Engineer: An asparagine on the first helix of our target, Saccharomyces cerevisiae profilin, offers a polar side chain amid the site a nanobody is designed to cover.

The target: MSWQAYTDNLIGTGKVDKAVIYSRAGDAVWATSGGLSLQPNEIGEIVQGFDNPAGLQSNGLHIQGQKFMLLRADDRSIYGRHDAEGVVCVRTKQTVIIAHYPPTVQAGEATKIVEQLADYLIGVQY

The starting nanobody: QVQLVESGGGMVQPGGSLRLSCAASGFTFSDGFLSWVRRAPGKGPEWVSSILIPGPFTLYADSVKGRFTISRDNAKNTLYLQMNSLKPEDTALYYCAKKYREDGVLKADWGQGTQVTVSS

The predicted pose of the binder on its target:
């Protein structure tokens, strides 16, 4: 199974333009499409935010140096927004899926396809 | 060399069903993903559904989820779209596409499309 095919499939829907899959701890990149790459502190903030969102609530989240204001954070999902674009982060049993959507895509469309991938991965124990 | 040929379109009343087929030649279903994309009159392309190769992972647009089912038969090298509970807004030219990564670039091969018309 190619992890790259998952991120390519997300891009192929047209509902996100960048996607990356990290290990759940955020210490390894399993796949990336569209050139999405996070600095260690950026992925660290997100991974910690699933268990304790206080840092994200205070400071927002950062993707490739860009601050996104926190819209939602719980144990599975973290959503952020900057202007009309945004990010969707979803944690599964073994992964963190992170995707960016451009201003031309409605946030709900992007979140729905990322959550569908997360549901699938959880169902097959990833 | 790669060819994708759609079939199974036609005219059907609202609430009806159709099954589209996409026969592939010049390659086997191996790596990447297959998609159905539709173009309604006067509109741009709209992604409908995709299925991963290999594996059973499928995605659906919100507008068709629960009514359409994507599947494939590897032995026949054929992709399917089962469309149930059809609505007038499903009227469109339906294309299949194989999308794959080559040298870091996501590429696609497209079929010519098959017409689906849902009207009373």
């Amino acid at each position: 199974m190619s992890w790259q095919a998952y991120t390519d499939n997300l891009i192929g829907t047209g509902k996100v333009d960048k996607a990356v899959i990290y290990s759940r701890a955020g210490d390894a990149v399993w796949a990336t499409s569209g050139g999405l790459s996070l600095q260690p502190n950026e992925i660290g903030e997100i991974v910690q935010g699933f268990d304790n969102p206080a840092g994200l609530q205070s400071n927002g989240l950062h993707i490739q140096g860009q601050k996104f204001m926190l819209l939602r954070a719980d144990d599975r999902s973290i959503y952020g927004r900057h202007d009309a674009e945004g990010v969707v982060c979803v944690r599964t049993k073994q992964t963190v899926i992170i995707a960016h959507y451009p201003p031309t895509v409605q946030a709900g469309e992007a979140t729905k396809i990322v959550e569908q991938l997360a549901d699938y991965l959880i169902g097959v124990q990833y | 060399q790669v060819q994708l040929v759609e079939s199974g379109g036609g005219m059907v009343q609202p609430g009806g069903s159709l099954r589209l087929s996409c026969a592939a030649s010049g390659f086997t279903f191996s790596d990447g993903f297959l998609s159905w994309v539709r173009r309604a009159p006067g509109k741009g392309p709209e992604w409908v559904s995709s299925i991963l190769i290999p594996g059973p992972f499928t995605l659906y647009a919100d507008s068709v989820k629960g009514r359409f089912t994507i599947s494939r038969d590897n032995a026949k090298n054929t992709l399917y779209l089962q469309m149930n509970s059809l609505k007038p807004e499903d009227t469109a030219l339906y294309y299949c596409a194989k999308k794959y990564r080559e040298d870091g670039v996501l590429k696609a091969d497209w079929g010519q499309g098959t017409q689906v018309t849902v009207s009373s």

How do they meet?

Analyst: All structures and outcomes here are computed predictions, not measurements. Numbering is sequential along each chain. That asparagine, Asn9, hydrogen-bonds to the nanobody's Ser50. Also in CDR2, Phe57 rests against profilin's Tyr6, Leu117 and Tyr120, and Leu59 against its Gln116. The nanobody's Asp62 and Arg101 form salt bridges with profilin's Lys112 and Asp8, respectively.

Engineer: What about a step with threonine in place of Ser50 and tryptophan in place of Phe57?

Analyst: It scores far below the start. No reliable pose emerges, so contacts cannot show whether either larger side chain is responsible.

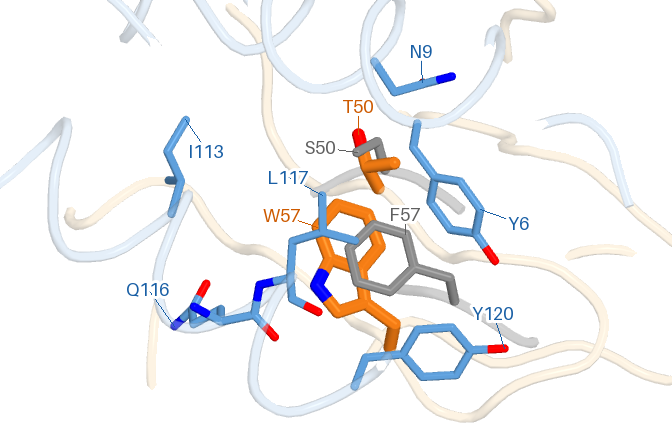
Threonine in place of Ser50 and tryptophan in place of Phe57 near profilin's Tyr6, Asn9 and Tyr120, with old side chains gray, new ones orange and target residues blue. Only one of the repeated predictions is pictured each time, with dashes for its possible hydrogen bonds; the discussion ignores those that don't recur across predictions.

Engineer: Threonine in place of Leu59, with valine in place of Leu106 in CDR3?

Analyst: That is predicted to weaken binding greatly. The leucines lie against profilin's Gln116 and Asp8, respectively; with both shortened, the nanobody's placement is uncertain.

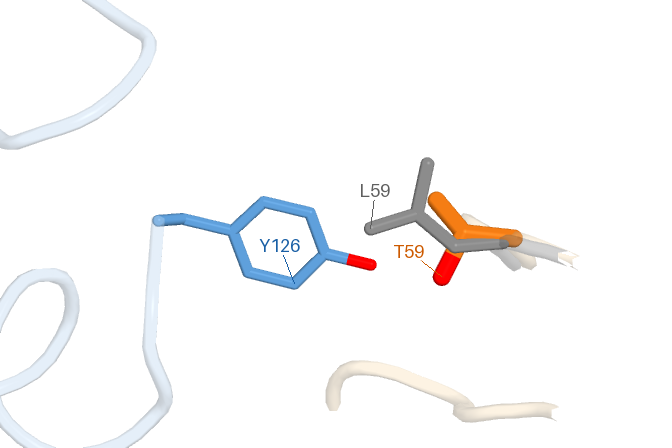
Threonine in place of Leu59, binders superimposed, with profilin's Tyr126.

Engineer: In CDR2, threonine in place of Leu52 and serine in place of Gly55?

Analyst: The pair scores slightly above the start and becomes the running best. Leu52 touches profilin's Ala5 and Tyr6; threonine keeps Ala5 and hydrogen-bonds to Asn9. The serine grazes profilin's Met1, Tyr6 and Tyr120. Another polar partner for the asparagine may help, though neither substitution is isolated.

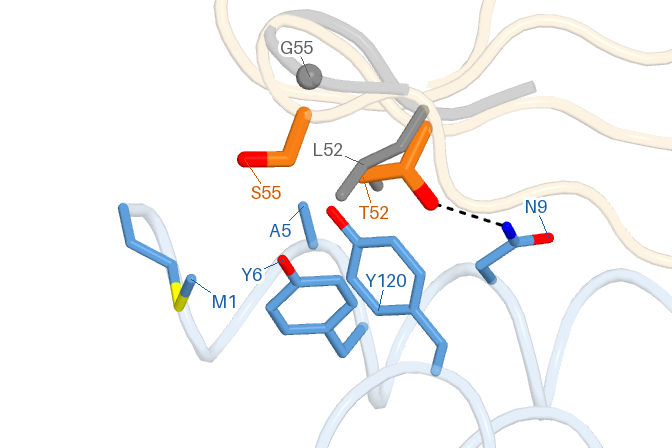
Threonine in place of Leu52 and serine in place of Gly55, with profilin's Ala5, Tyr6 and Asn9.

Engineer: And threonine in place of Leu59 alone?

Analyst: It scores below the running best. Leucine now contacts profilin's Asn9, Ile113 and Gln116. Threonine touches Thr13 and hydrogen-bonds to Asn9, but leaves Ile113 and Gln116, while the nanobody's Ser50 loses its Asn9 bond. A hydroxyl seems a poor exchange for leucine's nonpolar reach.

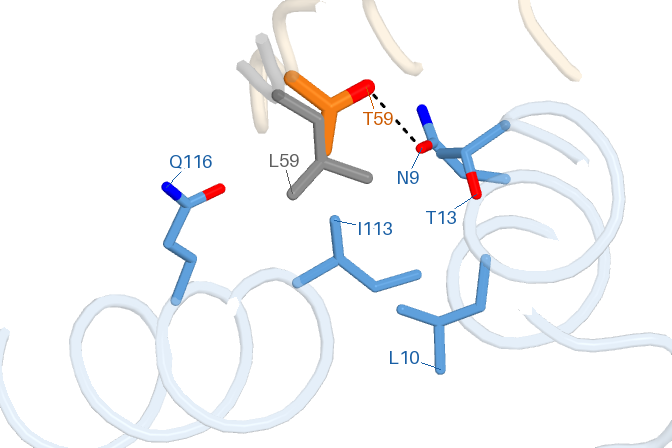
Threonine in place of Leu59, with profilin's Asn9, Thr13, Ile113 and Gln116.

Engineer: Staying in CDR2, threonine in place of Ile51 and isoleucine in place of Phe57?

Analyst: Together they are computed to be strongly unfavorable, with no dependable pose. Ile51 only brushes profilin's Asn9, whereas Phe57 lies against its Tyr6, Gln116, Leu117 and Tyr120. Losing the ring could matter, as could disturbing the loop's support.

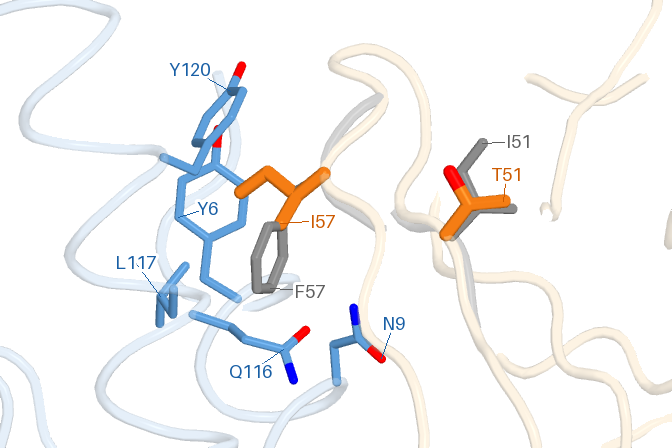
Threonine in place of Ile51 and isoleucine in place of Phe57, with profilin's Tyr6, Asn9 and Tyr120.

Engineer: Serine in place of Ile51 and tyrosine in place of Leu59?

Analyst: This scores far below the running best. Tyrosine may be too bulky for leucine's spot beside profilin's Ile113, but the pose is uncertain and the serine may contribute.

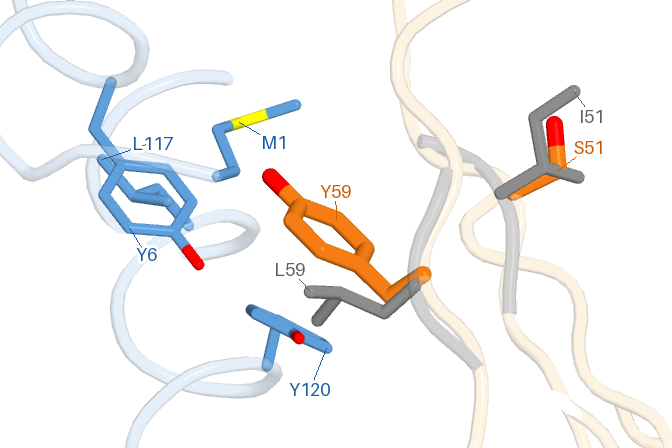
Serine in place of Ile51 and tyrosine in place of Leu59, binders superimposed, with profilin's Tyr6 and Tyr120.

Engineer: How does aspartate in place of Pro54, in CDR2, fare?

Analyst: It is predicted to strengthen binding and is carried forward. Proline has no steady target contact, and aspartate only skims profilin's Ser2, while the nanobody's Pro56 regains a contact with Tyr120. The loop may settle differently without proline, but direct contacts explain little.

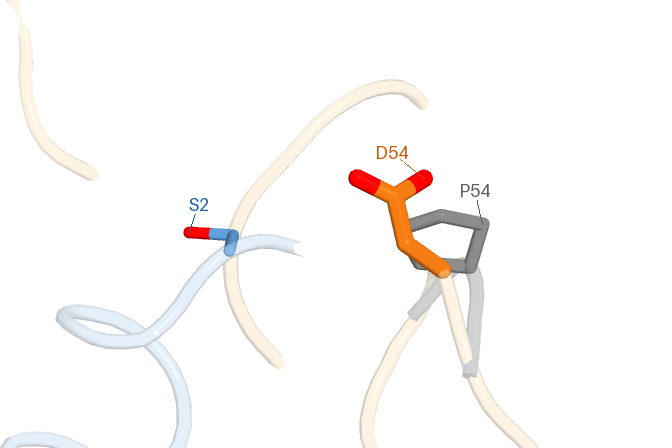
Aspartate in place of Pro54, with profilin's Ser2.

Engineer: Tryptophan in place of Gly32 in CDR1, with asparagine in place of Ser50?

Analyst: The pair is computed to be very unfavorable. Gly32 sits just against profilin's Ala5, and Ser50 bonds to its Asn9. Larger residues might crowd that helix, though there is no trustworthy pose to check.

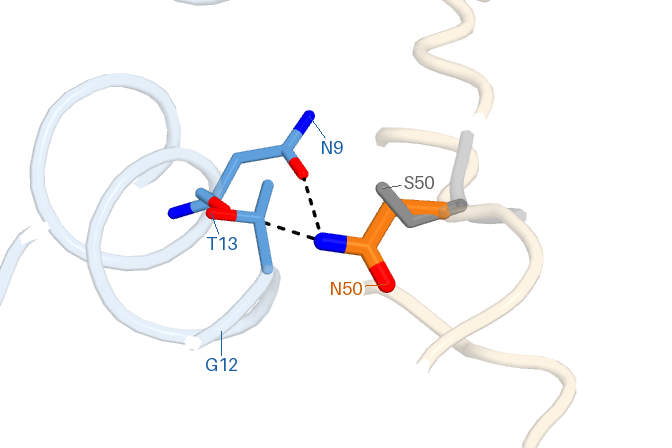
Asparagine in place of Ser50, with profilin's Asn9, Gly12 and Thr13.

Engineer: In CDR3, phenylalanine in place of Lys99 and glutamate in place of Val105?

Analyst: This step scores slightly above the running best and replaces it. Lysine grazes profilin's Gly12; valine and both new residues lack steady target contacts. The effect may be indirect: the nanobody's Phe33, Trp47 and Leu59 gain contact with profilin's Gly12, Ile113 and Asn9, respectively, although Asp31 loses its bond to profilin's Ser2.

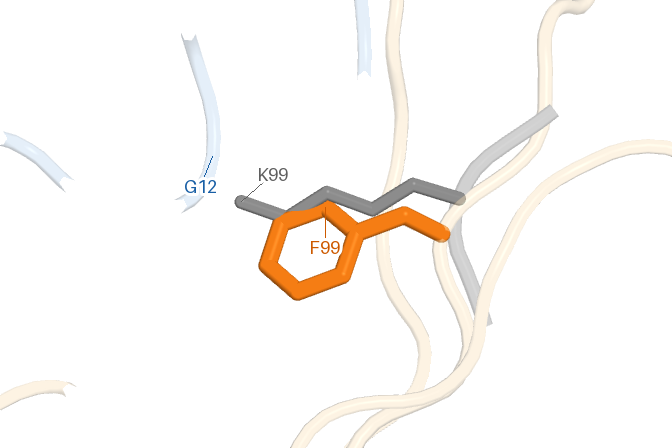
Phenylalanine in place of Lys99, with profilin's Gly12.

Engineer: Histidine in place of Ser50 and threonine in place of Asp54?

Analyst: They are predicted to weaken binding. Histidine keeps serine's bond to profilin's Asn9, adds bonding to its backbone and touches Gly12 and Thr13. Threonine loses aspartate's light touch on profilin's Met1 and Ser2. The richer contacts do not explain the decline, and either substitution could cause it.

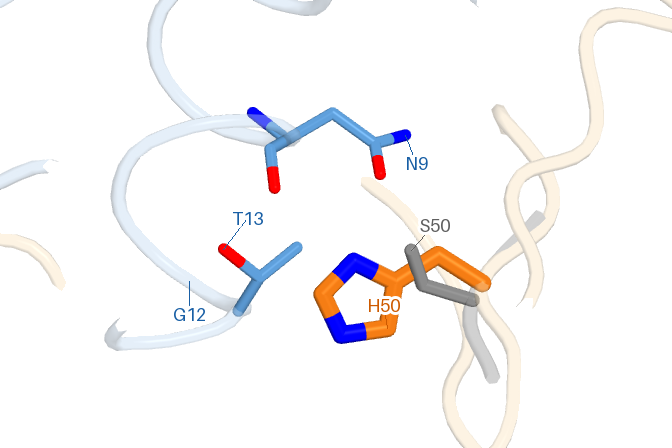
Histidine in place of Ser50, with profilin's Asn9, Gly12 and Thr13.

Engineer: Serine in place of Arg101, in CDR3?

Analyst: It scores level with the running best, which stays. A hydrogen bond replaces the salt bridge to profilin's Asp8, and contact with its Gln4 goes. Positive charge appears dispensable here.

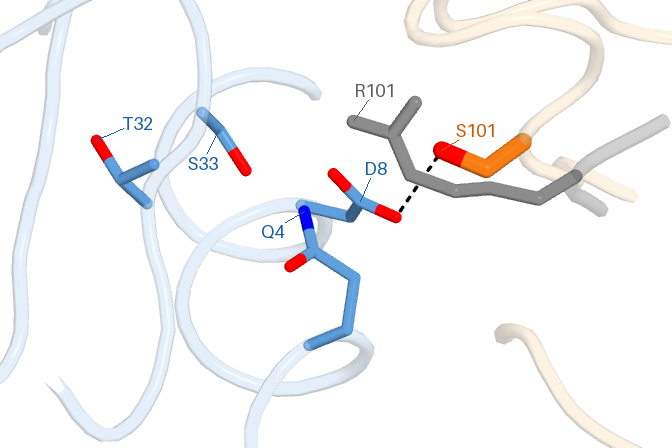
Serine in place of Arg101, with profilin's Gln4 and Asp8.

Engineer: Then tyrosine in place of Arg101, with serine in place of Ala108 in the same loop?

Analyst: That scores far below the running best. Tyrosine spreads over profilin's Asp8, Ile11, Ser33 and Gly34, bonding to the Gly34 backbone, but the salt bridge disappears. The nanobody's Tyr60 also loses its backbone bond to Gln116. Leaving Asp8 without this polar partner may be costly, though position 108, with no steady contact before or after, could act indirectly.

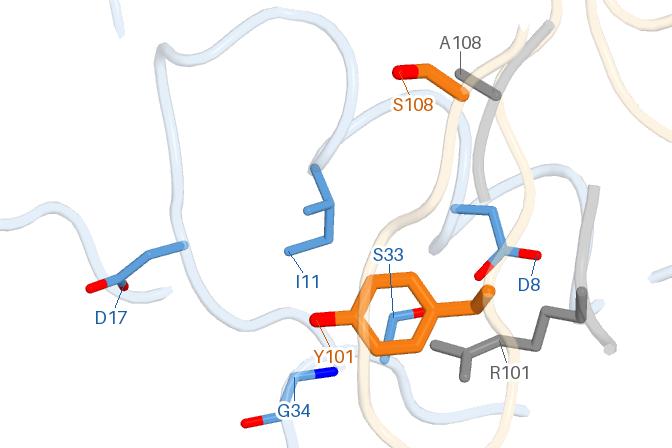
Tyrosine in place of Arg101 and serine in place of Ala108, binders superimposed, with profilin's Asp8, Ile11 and Gly34.

Engineer: What does serine in place of Leu59 do?

Analyst: It is predicted to weaken binding sharply. Packing against profilin's Asn9, Ile113 and Gln116 gives way to an Asn9 hydrogen bond, and the nanobody's Ser50 and Tyr60 lose their bonds to the target. As with threonine, a short polar residue seems unable to bridge the helices.

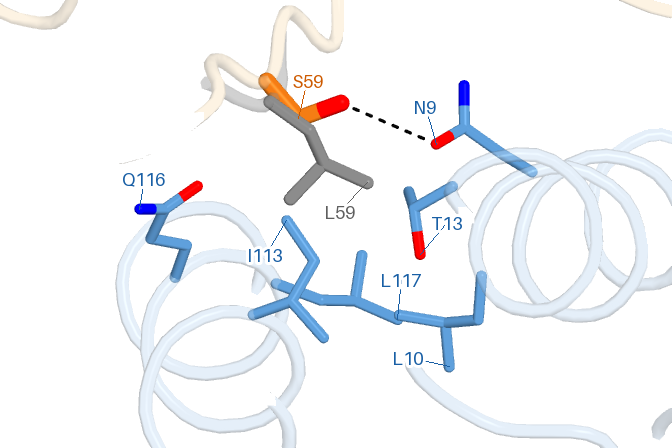
Serine in place of Leu59, with profilin's Asn9, Ile113 and Gln116.

Engineer: Asparagine in place of Phe33 in CDR1, and phenylalanine in place of Leu59?

Analyst: The combination is computed to be highly unfavorable, and its pose is unreliable. It removes a ring covering profilin's Asp8, Asn9 and Gly12 and adds one where leucine fits, so lost packing and crowding are both plausible.

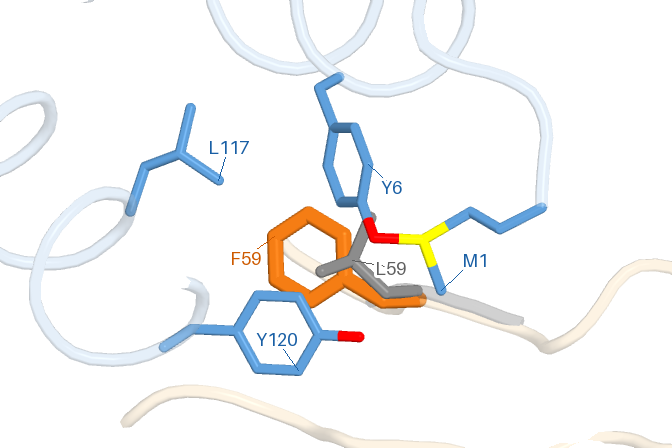
Phenylalanine in place of Leu59, binders superimposed, with profilin's Tyr6 and Tyr120.

Engineer: Threonine in place of Asp54 and phenylalanine in place of Pro56, both in CDR2?

Analyst: They score below the running best. Threonine skims profilin's Ser2, and phenylalanine only grazes its Tyr120, where proline sits snugly. The nanobody's Tyr60 loses its backbone bond too. The loop's shape may suffer from either substitution.

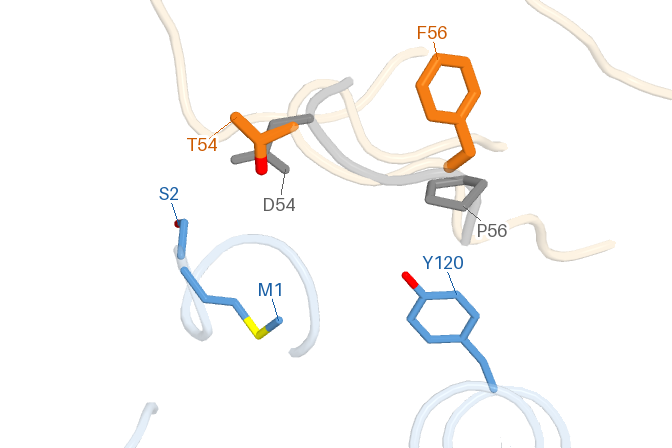
Threonine in place of Asp54 and phenylalanine in place of Pro56, with profilin's Ser2 and Tyr120.

Engineer: Tyrosine in place of Thr58, further along CDR2?

Analyst: This is computed to be unfavorable. Both residues merely brush profilin's Gln116, suggesting an indirect cost: the nanobody's Trp47 leaves Ile113, its Tyr60 loses the Gln116 bond, and its Asp62 nears profilin's like-charged Glu109.

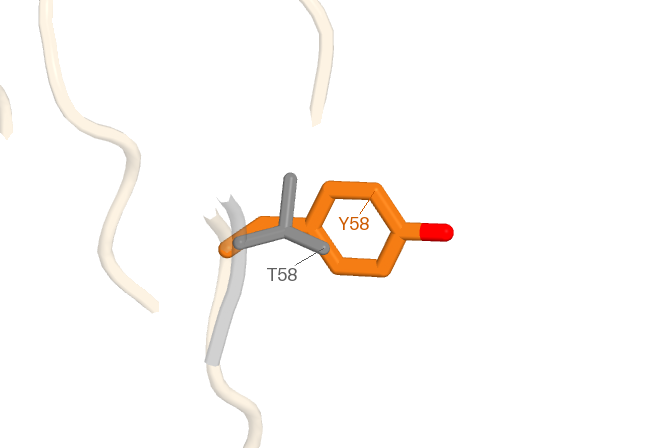
Tyrosine in place of Thr58, with no target residue near enough to draw.

Engineer: Serine in place of Asp31 in CDR1, and glycine in place of Asp54?

Analyst: Predicted binding is about unchanged, so the running best stays. Position 31 gains a faint touch on profilin's Ser2 as position 54 loses its own. Both seem peripheral.

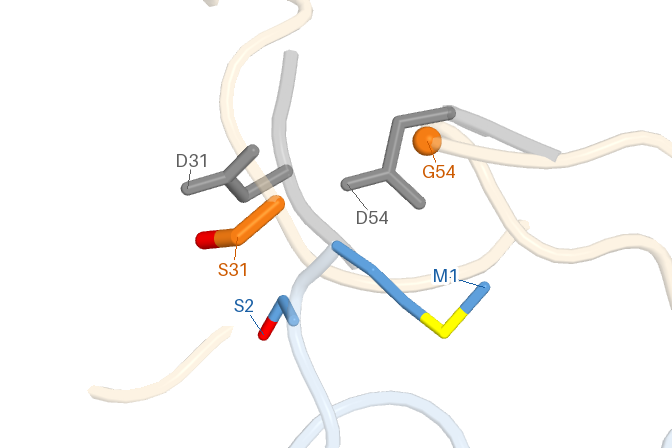
Serine in place of Asp31 and glycine in place of Asp54, with profilin's Met1 and Ser2.

Engineer: Methionine in place of Ser55?

Analyst: It scores below the running best. Serine by now hydrogen-bonds to profilin's Tyr6. Methionine instead leans on its Met1 and Tyr120, while the nanobody's Pro56 loses Tyr120. The new packing apparently does not repay those losses.

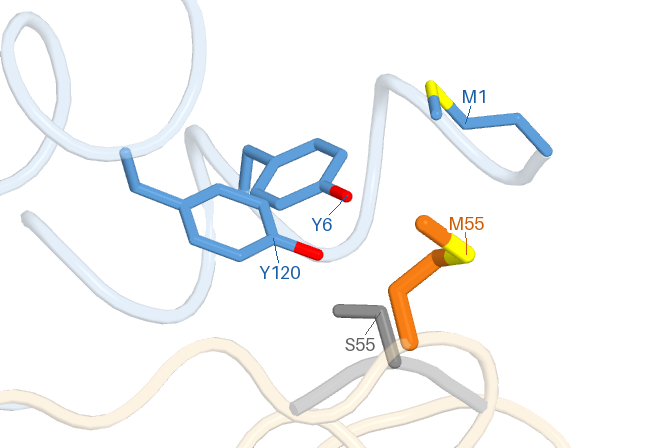
Methionine in place of Ser55, with profilin's Met1, Tyr6 and Tyr120.

Engineer: Tyrosine in place of Phe57 and histidine in place of Leu59?

Analyst: That is predicted to weaken binding greatly. Both add polarity where the old residues meet profilin's Leu117 and Ile113, a possible mismatch that the uncertain pose cannot confirm.

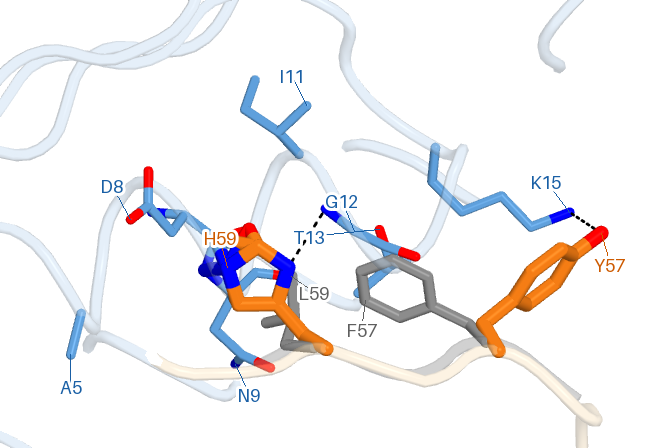
Tyrosine in place of Phe57 and histidine in place of Leu59, binders superimposed, with profilin's Asp8, Asn9 and Thr13.

Engineer: Where does that leave the design?

Analyst: The overall best carries Thr52, Asp54, Ser55, Phe99 and Glu105. It scores far above the start, with a confidently predicted interface.

Its sequence: QVQLVESGGGMVQPGGSLRLSCAASGFTFSDGFLSWVRRAPGKGPEWVSSITIDSPFTLYADSVKGRFTISRDNAKNTLYLQMNSLKPEDTALYYCAKFYREDGELKADWGQGTQVTVSS

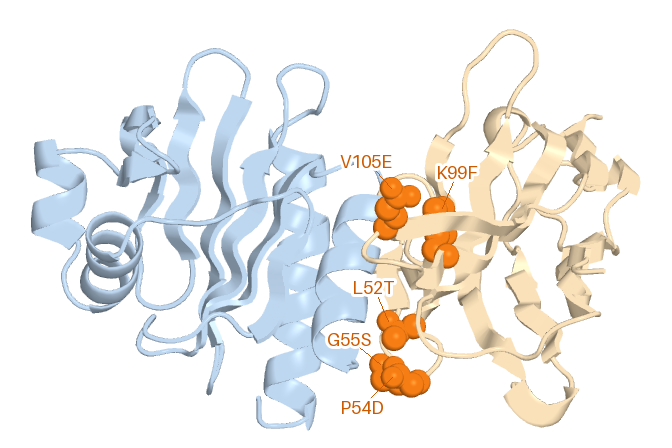
The final complex, with profilin pale blue, the nanobody pale orange and side chains that differ from the start as orange spheres.

Engineer: What does this target want from a binder?

Analyst: The predictions favor nonpolar packing across profilin's helices: the nanobody's Phe57 against Tyr6, Leu117 and Tyr120, and its Leu59 against Asn9, Ile113 and Gln116, supported by its Phe33, Trp47 and Pro56. The evidence is clearest for Leu59, since Phe57 changes only in pairs.

They also favor small hydroxyl residues at nanobody positions 50 and 52, facing profilin's Asn9, and at 55, facing its Tyr6. Profilin's Asp8 accepts arginine or serine at position 101. The best design keeps its Tyr60 backbone bond to Gln116 and its Asp62 salt bridge to Lys112, and position 54 does better with aspartate than proline.

They disfavor short polar residues at 59, methionine at 55 and tyrosine at 58. Every pair that enlarges 50, 57 or 59 also scores lower, so extra bulk there looks risky.